The binder covers an exposed strand of its target, together with a neighbouring helix and the loop leading into that helix. The target is an Asp23/Gls24 family envelope stress response protein from Actinomycetes, or possibly one domain of it.

Target sequence: MPAGPDPEDDVGAEPEVADVVAAAVLAVPGVHDLHAGVAGEVATYLPGRRVNGIRMREPGCSIHVVLDWGTPVLDTTDAVRAAVRPYVSGPIDVTVEDILPPGSTGSAPAAL

Starting minibinder, 86 residues: NYYDKNRPSLRVKDVDEKTGEITTVYLRFPTRDEDELREYIISYFKITGVKKLDIVDEVLNGLLEEGRVILLVEREGDETVFRRIN

A model of the two together, with the target as the first chain:
Amino acid sequence: MPAGPDPEDDVGAEPEVADVVAAAVLAVPGVHDLHAGVAGEVATYLPGRRVNGIRMREPGCSIHVVLDWGTPVLDTTDAVRAAVRPYVSGPIDVTVEDILPPGSTGSAPAAL
Amino acid sequence: NYYDKNRPSLRVKDVDEKTGEITTVYLRFPTRDEDELREYIISYFKITGVKKLDIVDEVLNGLLEEGRVILLVEREGDETVFRRIN
């Protein structure tokens, strides 16, 4: 049986762009999690599921995250944008919704 | 002045001039005590990668007086500076 070239490169039922973006974001050191926004309003909706913290736009996207304490914040948001750049055309906006202190988890504070 | 629910908050907005891309960081502080708040402000500025800390007193006073400060990030040459908006 000949070893074919990469059969998974380009075909039909591949992961959605939002899935690839979310995985890339979560791989960045210092990113604790994706965040759906205070009211759960930031997501990409897919059949039977949703990807929190990623809103795809006609060009570009919006990415919402929570960072670990001690992470150099602006360097980390630059790294998030760079990790997502190969998958998205257009502007990539990044929002840090929270930074968690060591050993604790942020609560959902009052909106405003 | 209690409409901020006794939680001081800082929002930092950075707009890339060439691309229009926006970075927003929300910082909410768990105290209104002046000395503790100053320590939190300094700690958060260090983890944002800010190199100039002369804005700390301006932020502290704004948080104590108004409960909310919004900063715009600006770049002047190689320097990152902050300008309070509102």

All structures and binding outcomes here come from computation, not measurement.

At the start, the binder's second strand pairs with the target's through backbone hydrogen bonds to target Val94 and Val96. The binder's first helix lies against target Trp69, Gly70, Val73 and Ile99. Each mutation is made in the binder, on the best design so far, and is judged against that design.

## Position 26

What does p.Tyr26Ala do in the second strand? It leaves the prediction about level. Alanine keeps the backbone hydrogen bond to target Val96 but loses tyrosine's contact with target Thr95. Binder Glu21 and Tyr44 also stop resting against target Ile92 and Ile99, respectively. The ring appears dispensable, though the starting design is retained.

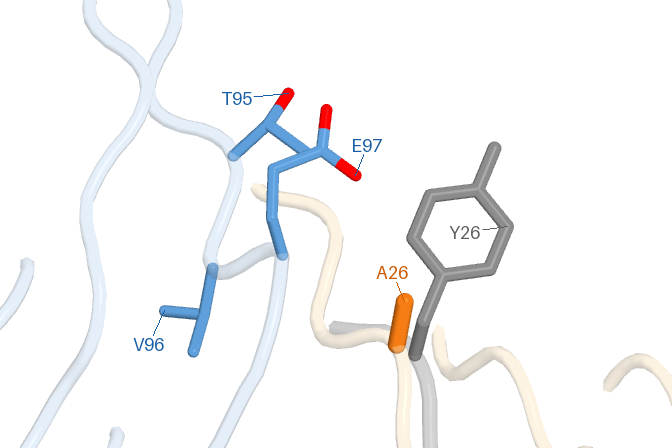
The site of p.Tyr26Ala, with the old side chain gray, the new one orange, and target Thr95, Val96 and Glu97 blue. Only one of the repeated predictions is pictured each time, with dashes for its possible hydrogen bonds; the text follows the consensus of the predictions, so the two can differ.

## Position 3

Does p.Tyr3Pro, in a loop, make a difference? By the model, hardly any. Neither residue makes a lasting contact with the target, which may be why the more rigid proline is tolerated.

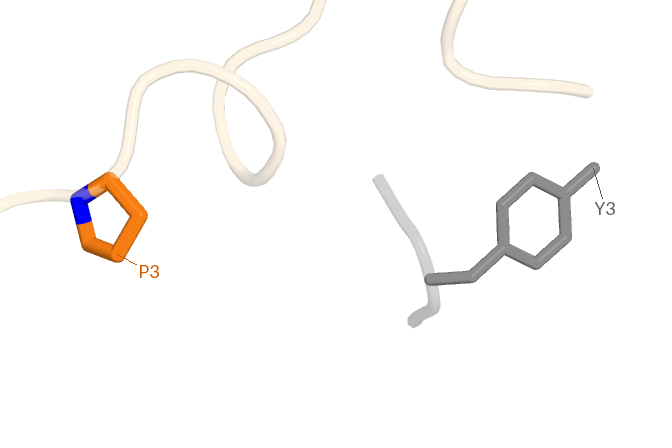
A close-up of p.Tyr3Pro, with the old binder laid onto the new pose.

## Position 21

How does p.Glu21Tyr fare in the second strand? The mutant is about as likely to bind, by the model. Glutamate forms salt bridges with target Arg81 and Arg85 and a hydrogen bond to the backbone of target Ile92. Tyrosine gives these up, but still lies against target Arg81 and Pro91 and bonds to the backbone of Gly90, which may compensate.

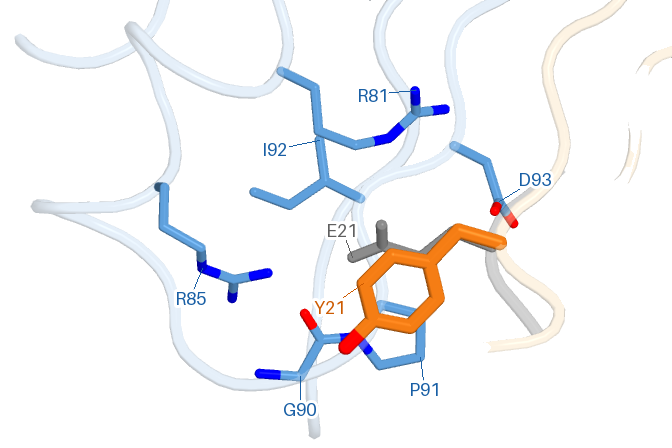
The site of p.Glu21Tyr, with target Arg81, Arg85 and Gly90 through Asp93.

## Position 25

What follows from trimming the same strand with p.Val25Ala? The prediction barely moves. Valine touches target Val73 and Val96, whereas alanine reaches only Val96, so the lost contact seems to contribute little.

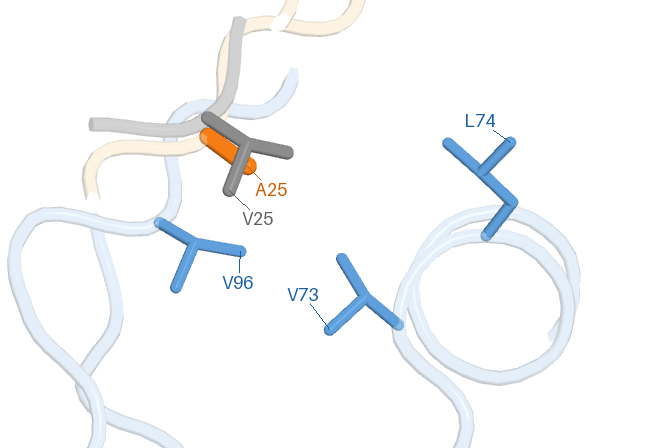
The mutation p.Val25Ala beside target Val73, Leu74 and Val96.

## Position 47

What happens with p.Ile47Met in the first helix? This mutant comes out far ahead in the prediction and becomes the best design so far. Isoleucine sits against target Gly70 and Val73; methionine sits against target Trp69 and Gly70, keeping the backbone hydrogen bond to Val73. Binder Tyr40 also gains contact with target Trp69 and Pro102. The longer, unbranched side chain plausibly reaches the tryptophan ring more easily and lets the helix settle against the target's loop.

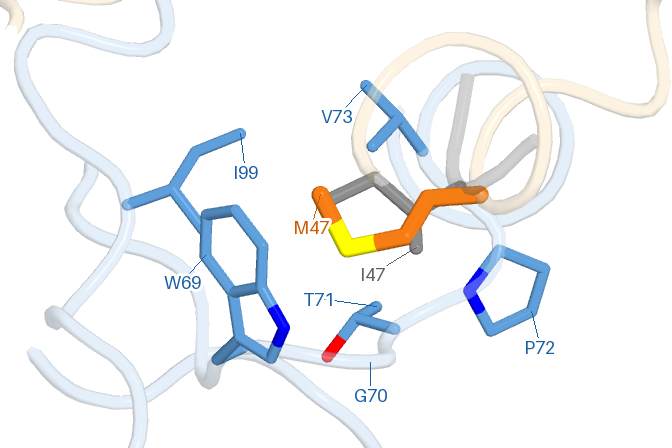
The site of p.Ile47Met, with target Trp69 through Val73 and Ile99.

## Position 48

And p.Thr48Phe, at the next helix position? The model rates it more likely to bind, and it is carried forward alongside Met47. Threonine only grazes target Val73, while phenylalanine rests against both Val73 and Leu74 on the target's helix. A large nonpolar ring probably covers this hydrophobic patch better than a small polar side chain can. Elsewhere, binder Arg28 gains a salt bridge with target Asp98, and binder Tyr44 settles against target Trp69.

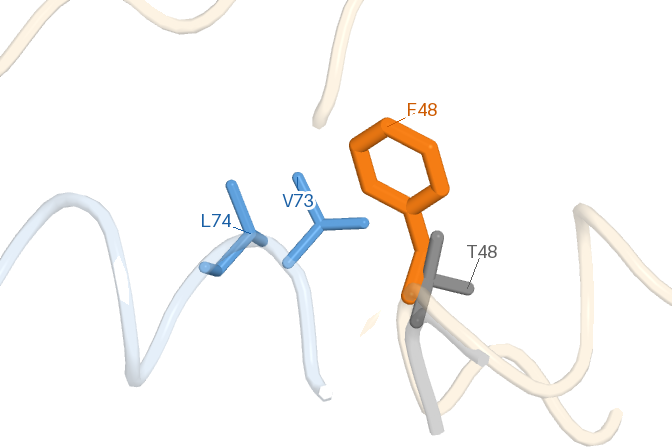
The mutation p.Thr48Phe beside target Val73 and Leu74.

## Position 28

Does p.Arg28Tyr, in the second strand, shift the outcome? It ends up roughly even in the prediction. Arginine's salt bridge with target Asp98 and its hydrogen bond to the backbone of target Glu97 give way to simple contact with Asp98. Those polar bonds may be worth little because water competes for the same groups.

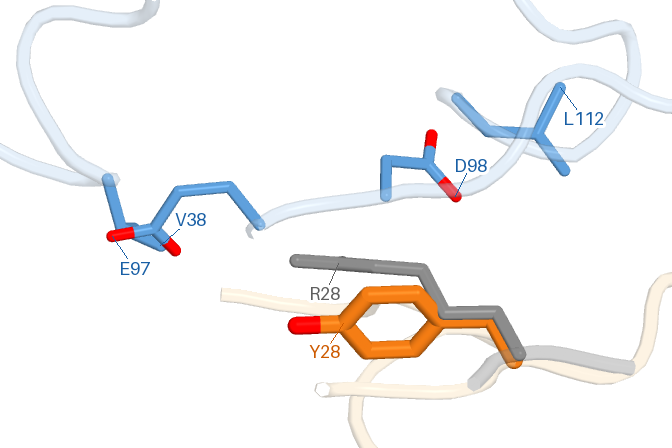
The site of p.Arg28Tyr, with target Val38, Glu97, Asp98 and Leu112.

## Position 7

What comes of p.Arg7Ile in a binder loop? Predicted binding is essentially unchanged. A charged side chain becomes a hydrophobic one, but neither engages the target consistently.

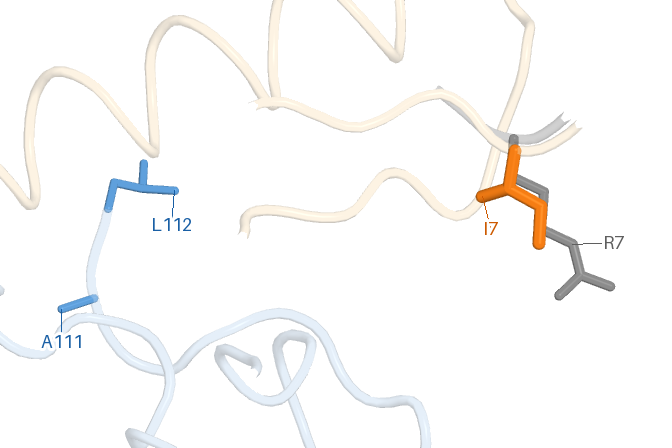
A view of p.Arg7Ile with target Ala111 and Leu112.

## Position 28 again

How does p.Arg28Met compare? It comes out neither ahead nor behind in the prediction. Methionine loses arginine's bonds to target Glu97 and Asp98 with no lasting contact in their place, and binder Val25 parts from target Val73. This supports the inference that the salt bridge is optional.

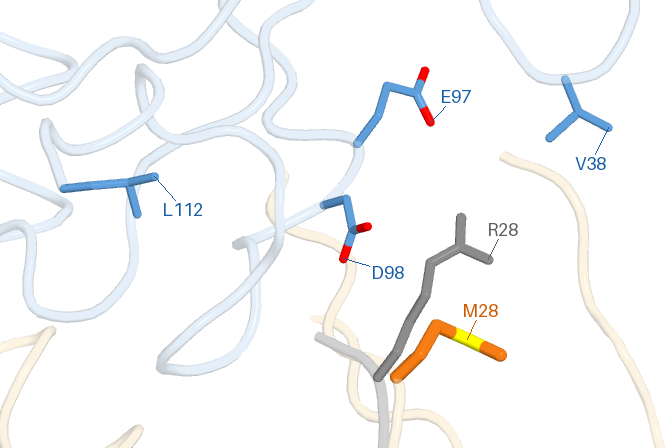
The site of p.Arg28Met, with target Val38, Glu97, Asp98 and Leu112.

## Position 43

What is the effect of p.Ser43Val in the first helix? The modelled chance of binding stays much the same. Both serine and valine touch target Trp69, so the more hydrophobic residue finds no new partner. Meanwhile, binder Tyr44 loses contact with target Ile99.

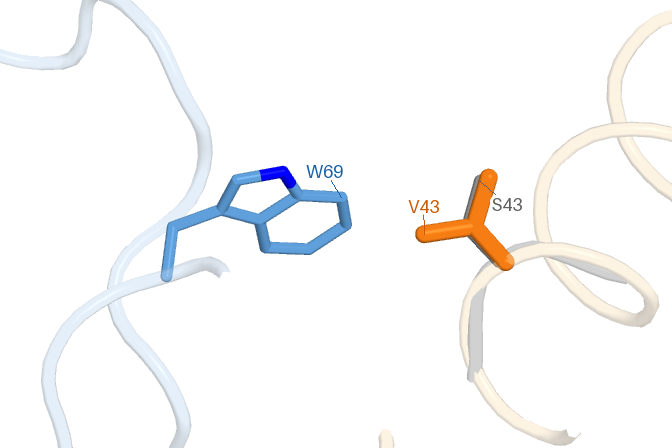
The mutation p.Ser43Val beside target Trp69.

## Position 24

Where does p.Thr24Ile, in the second strand, leave the design? It comes out far behind in the prediction, so Thr24 stays. Threonine's backbone is hydrogen-bonded to target Val94 and Val96, at the heart of the strand pairing. With isoleucine, the binder takes a different pose and this position has no stable hold on the target. Isoleucine has the same backbone groups, so the contacts alone do not explain the shift; its extra bulk or missing hydroxyl may disfavor the paired arrangement.

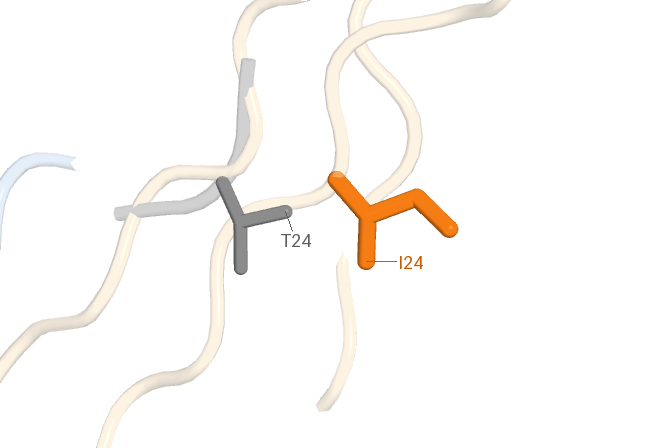
A close-up of p.Thr24Ile, with the old binder superimposed on the new pose.

## Position 30

Does p.Pro30Val alter anything in the loop after that strand? The prediction holds about steady. Neither proline nor valine stays in contact with the target, and proline's rigidity seems unnecessary here.

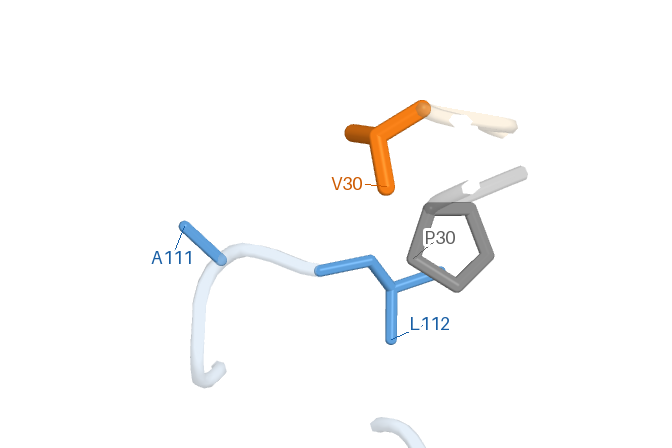
A view of p.Pro30Val with target Ala111 and Leu112.

## Position 30 again

What about a charge there, with p.Pro30Asp? By the model, binding is about equally likely. Aspartate, like proline, has no regular partner on the target. Binder Val25 loses touch with target Val73, and binder Arg28 loses its salt bridge to target Asp98, at no evident cost.

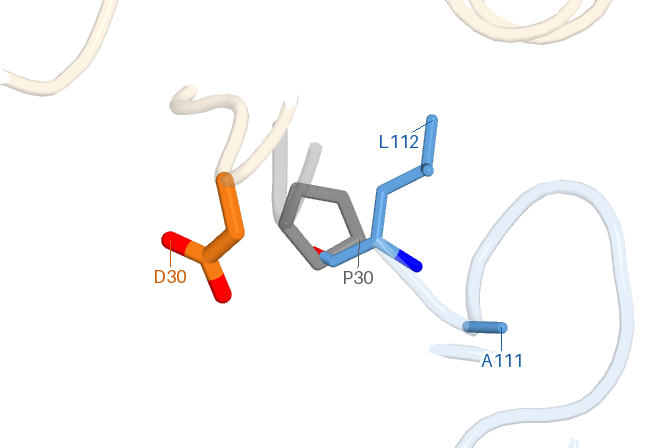
A view of p.Pro30Asp with target Ala111 and Leu112.

## Position 47 again

How does the helix take p.Met47Phe? The two designs roughly tie in the prediction, and methionine is kept. Phenylalanine preserves the contacts with target Trp69 and Gly70 and the backbone bond to target Val73. It also reaches target Ile99, while binder Val25 slips away from target Val73. Reaching Trp69, which both residues do and isoleucine does not, may be what counts.

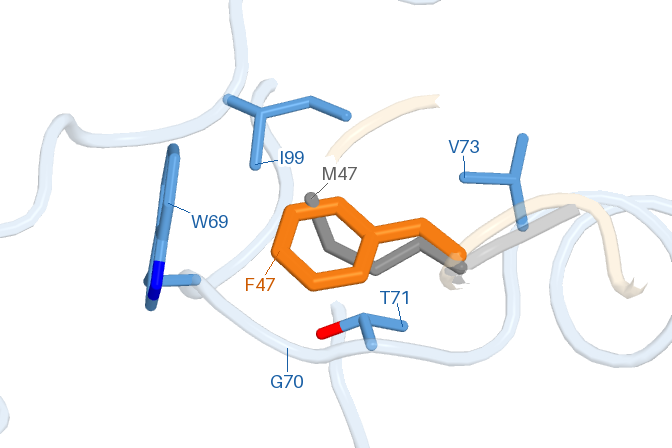
The site of p.Met47Phe, with target Trp69, Gly70, Thr71, Val73 and Ile99.

## Position 14

Does p.Asp14Ala matter in the first strand? Not appreciably, by the model. Aspartate only brushes target Leu74 and alanine has no persistent contact, so there seems little to lose.

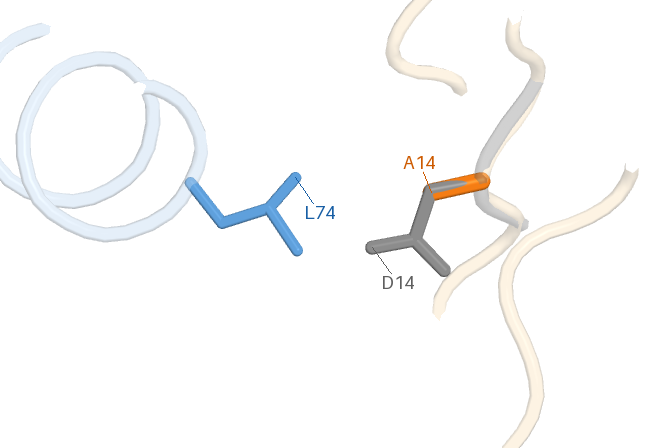
The mutation p.Asp14Ala with target Leu74.

## Position 7 again

What if the loop keeps its charge, with p.Arg7Lys? The predicted result is much as before. Arginine has no consistent contact, and lysine merely skims target Leu112, apparently too lightly to count.

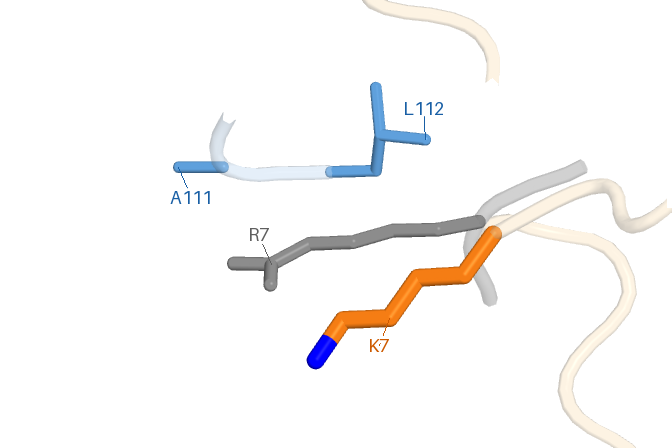
A view of p.Arg7Lys with target Ala111 and Leu112.

## Position 80

How does p.Thr80Val do in the fourth strand? It draws about level in the prediction. The two similarly shaped side chains each make only glancing contact with target Leu74. Binder Met47 gains a contact with target Ile99, without clear benefit.

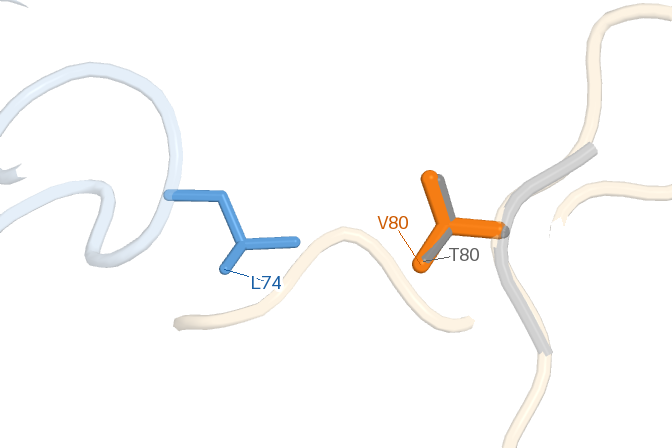
The mutation p.Thr80Val with target Leu74.

## Position 7 revisited

What does p.Arg7Met bring to the loop? The mutant is about as likely to bind as the best design so far, by the model. Methionine, like arginine, forms no lasting target contact, suggesting that this position has little say in the interface.

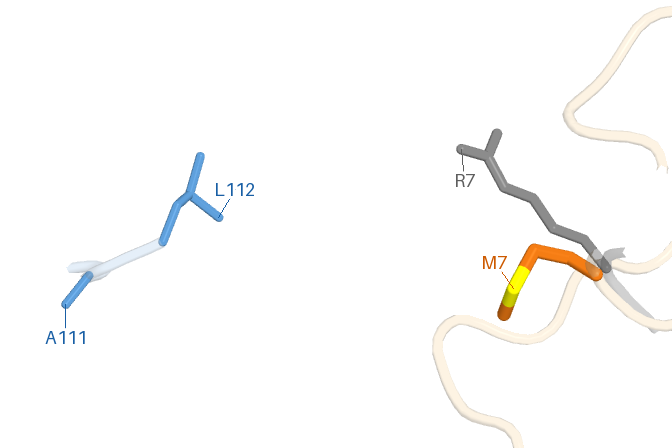
A view of p.Arg7Met with target Ala111 and Leu112.

## What the target wants

The best design overall is p.Ile47Met/p.Thr48Phe, which comes out far ahead of the start in the prediction.

Its sequence: NYYDKNRPSLRVKDVDEKTGEITTVYLRFPTRDEDELREYIISYFKMFGVKKLDIVDEVLNGLLEEGRVILLVEREGDETVFRRIN

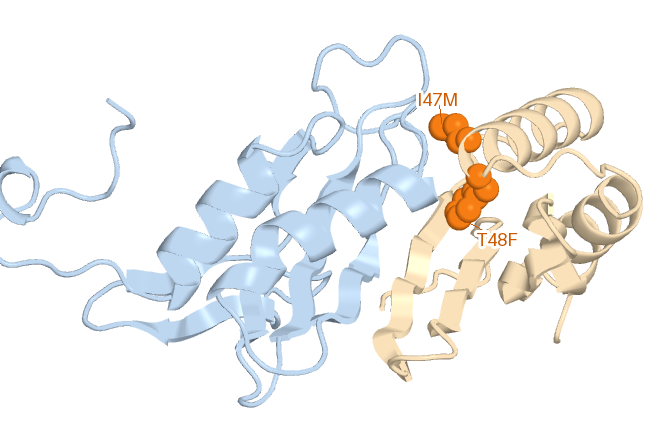
The whole final complex, with the target pale blue, the binder pale orange and the side chains that differ from the start as orange spheres.

The predictions favor a binder strand whose backbone, at positions 22, 24 and 26, pairs with target Val94 and Val96. Beside it, they favor a helix bearing large hydrophobic side chains: methionine or phenylalanine at binder position 47 to reach target Trp69, and phenylalanine at 48 to cover target Val73 and Leu74. Binder Tyr40 and Tyr44 also lie against target Trp69, although no mutant tests them directly.

The salt bridges from binder positions 21 and 28 and the side-chain contacts at 25 and 26 appear individually dispensable, and the mutations tried at 3, 7, 14, 30, 43 and 80 make little difference. The predictions argue against isoleucine at 47, threonine at 48 and isoleucine at 24, where keeping threonine preserves the modelled strand pairing.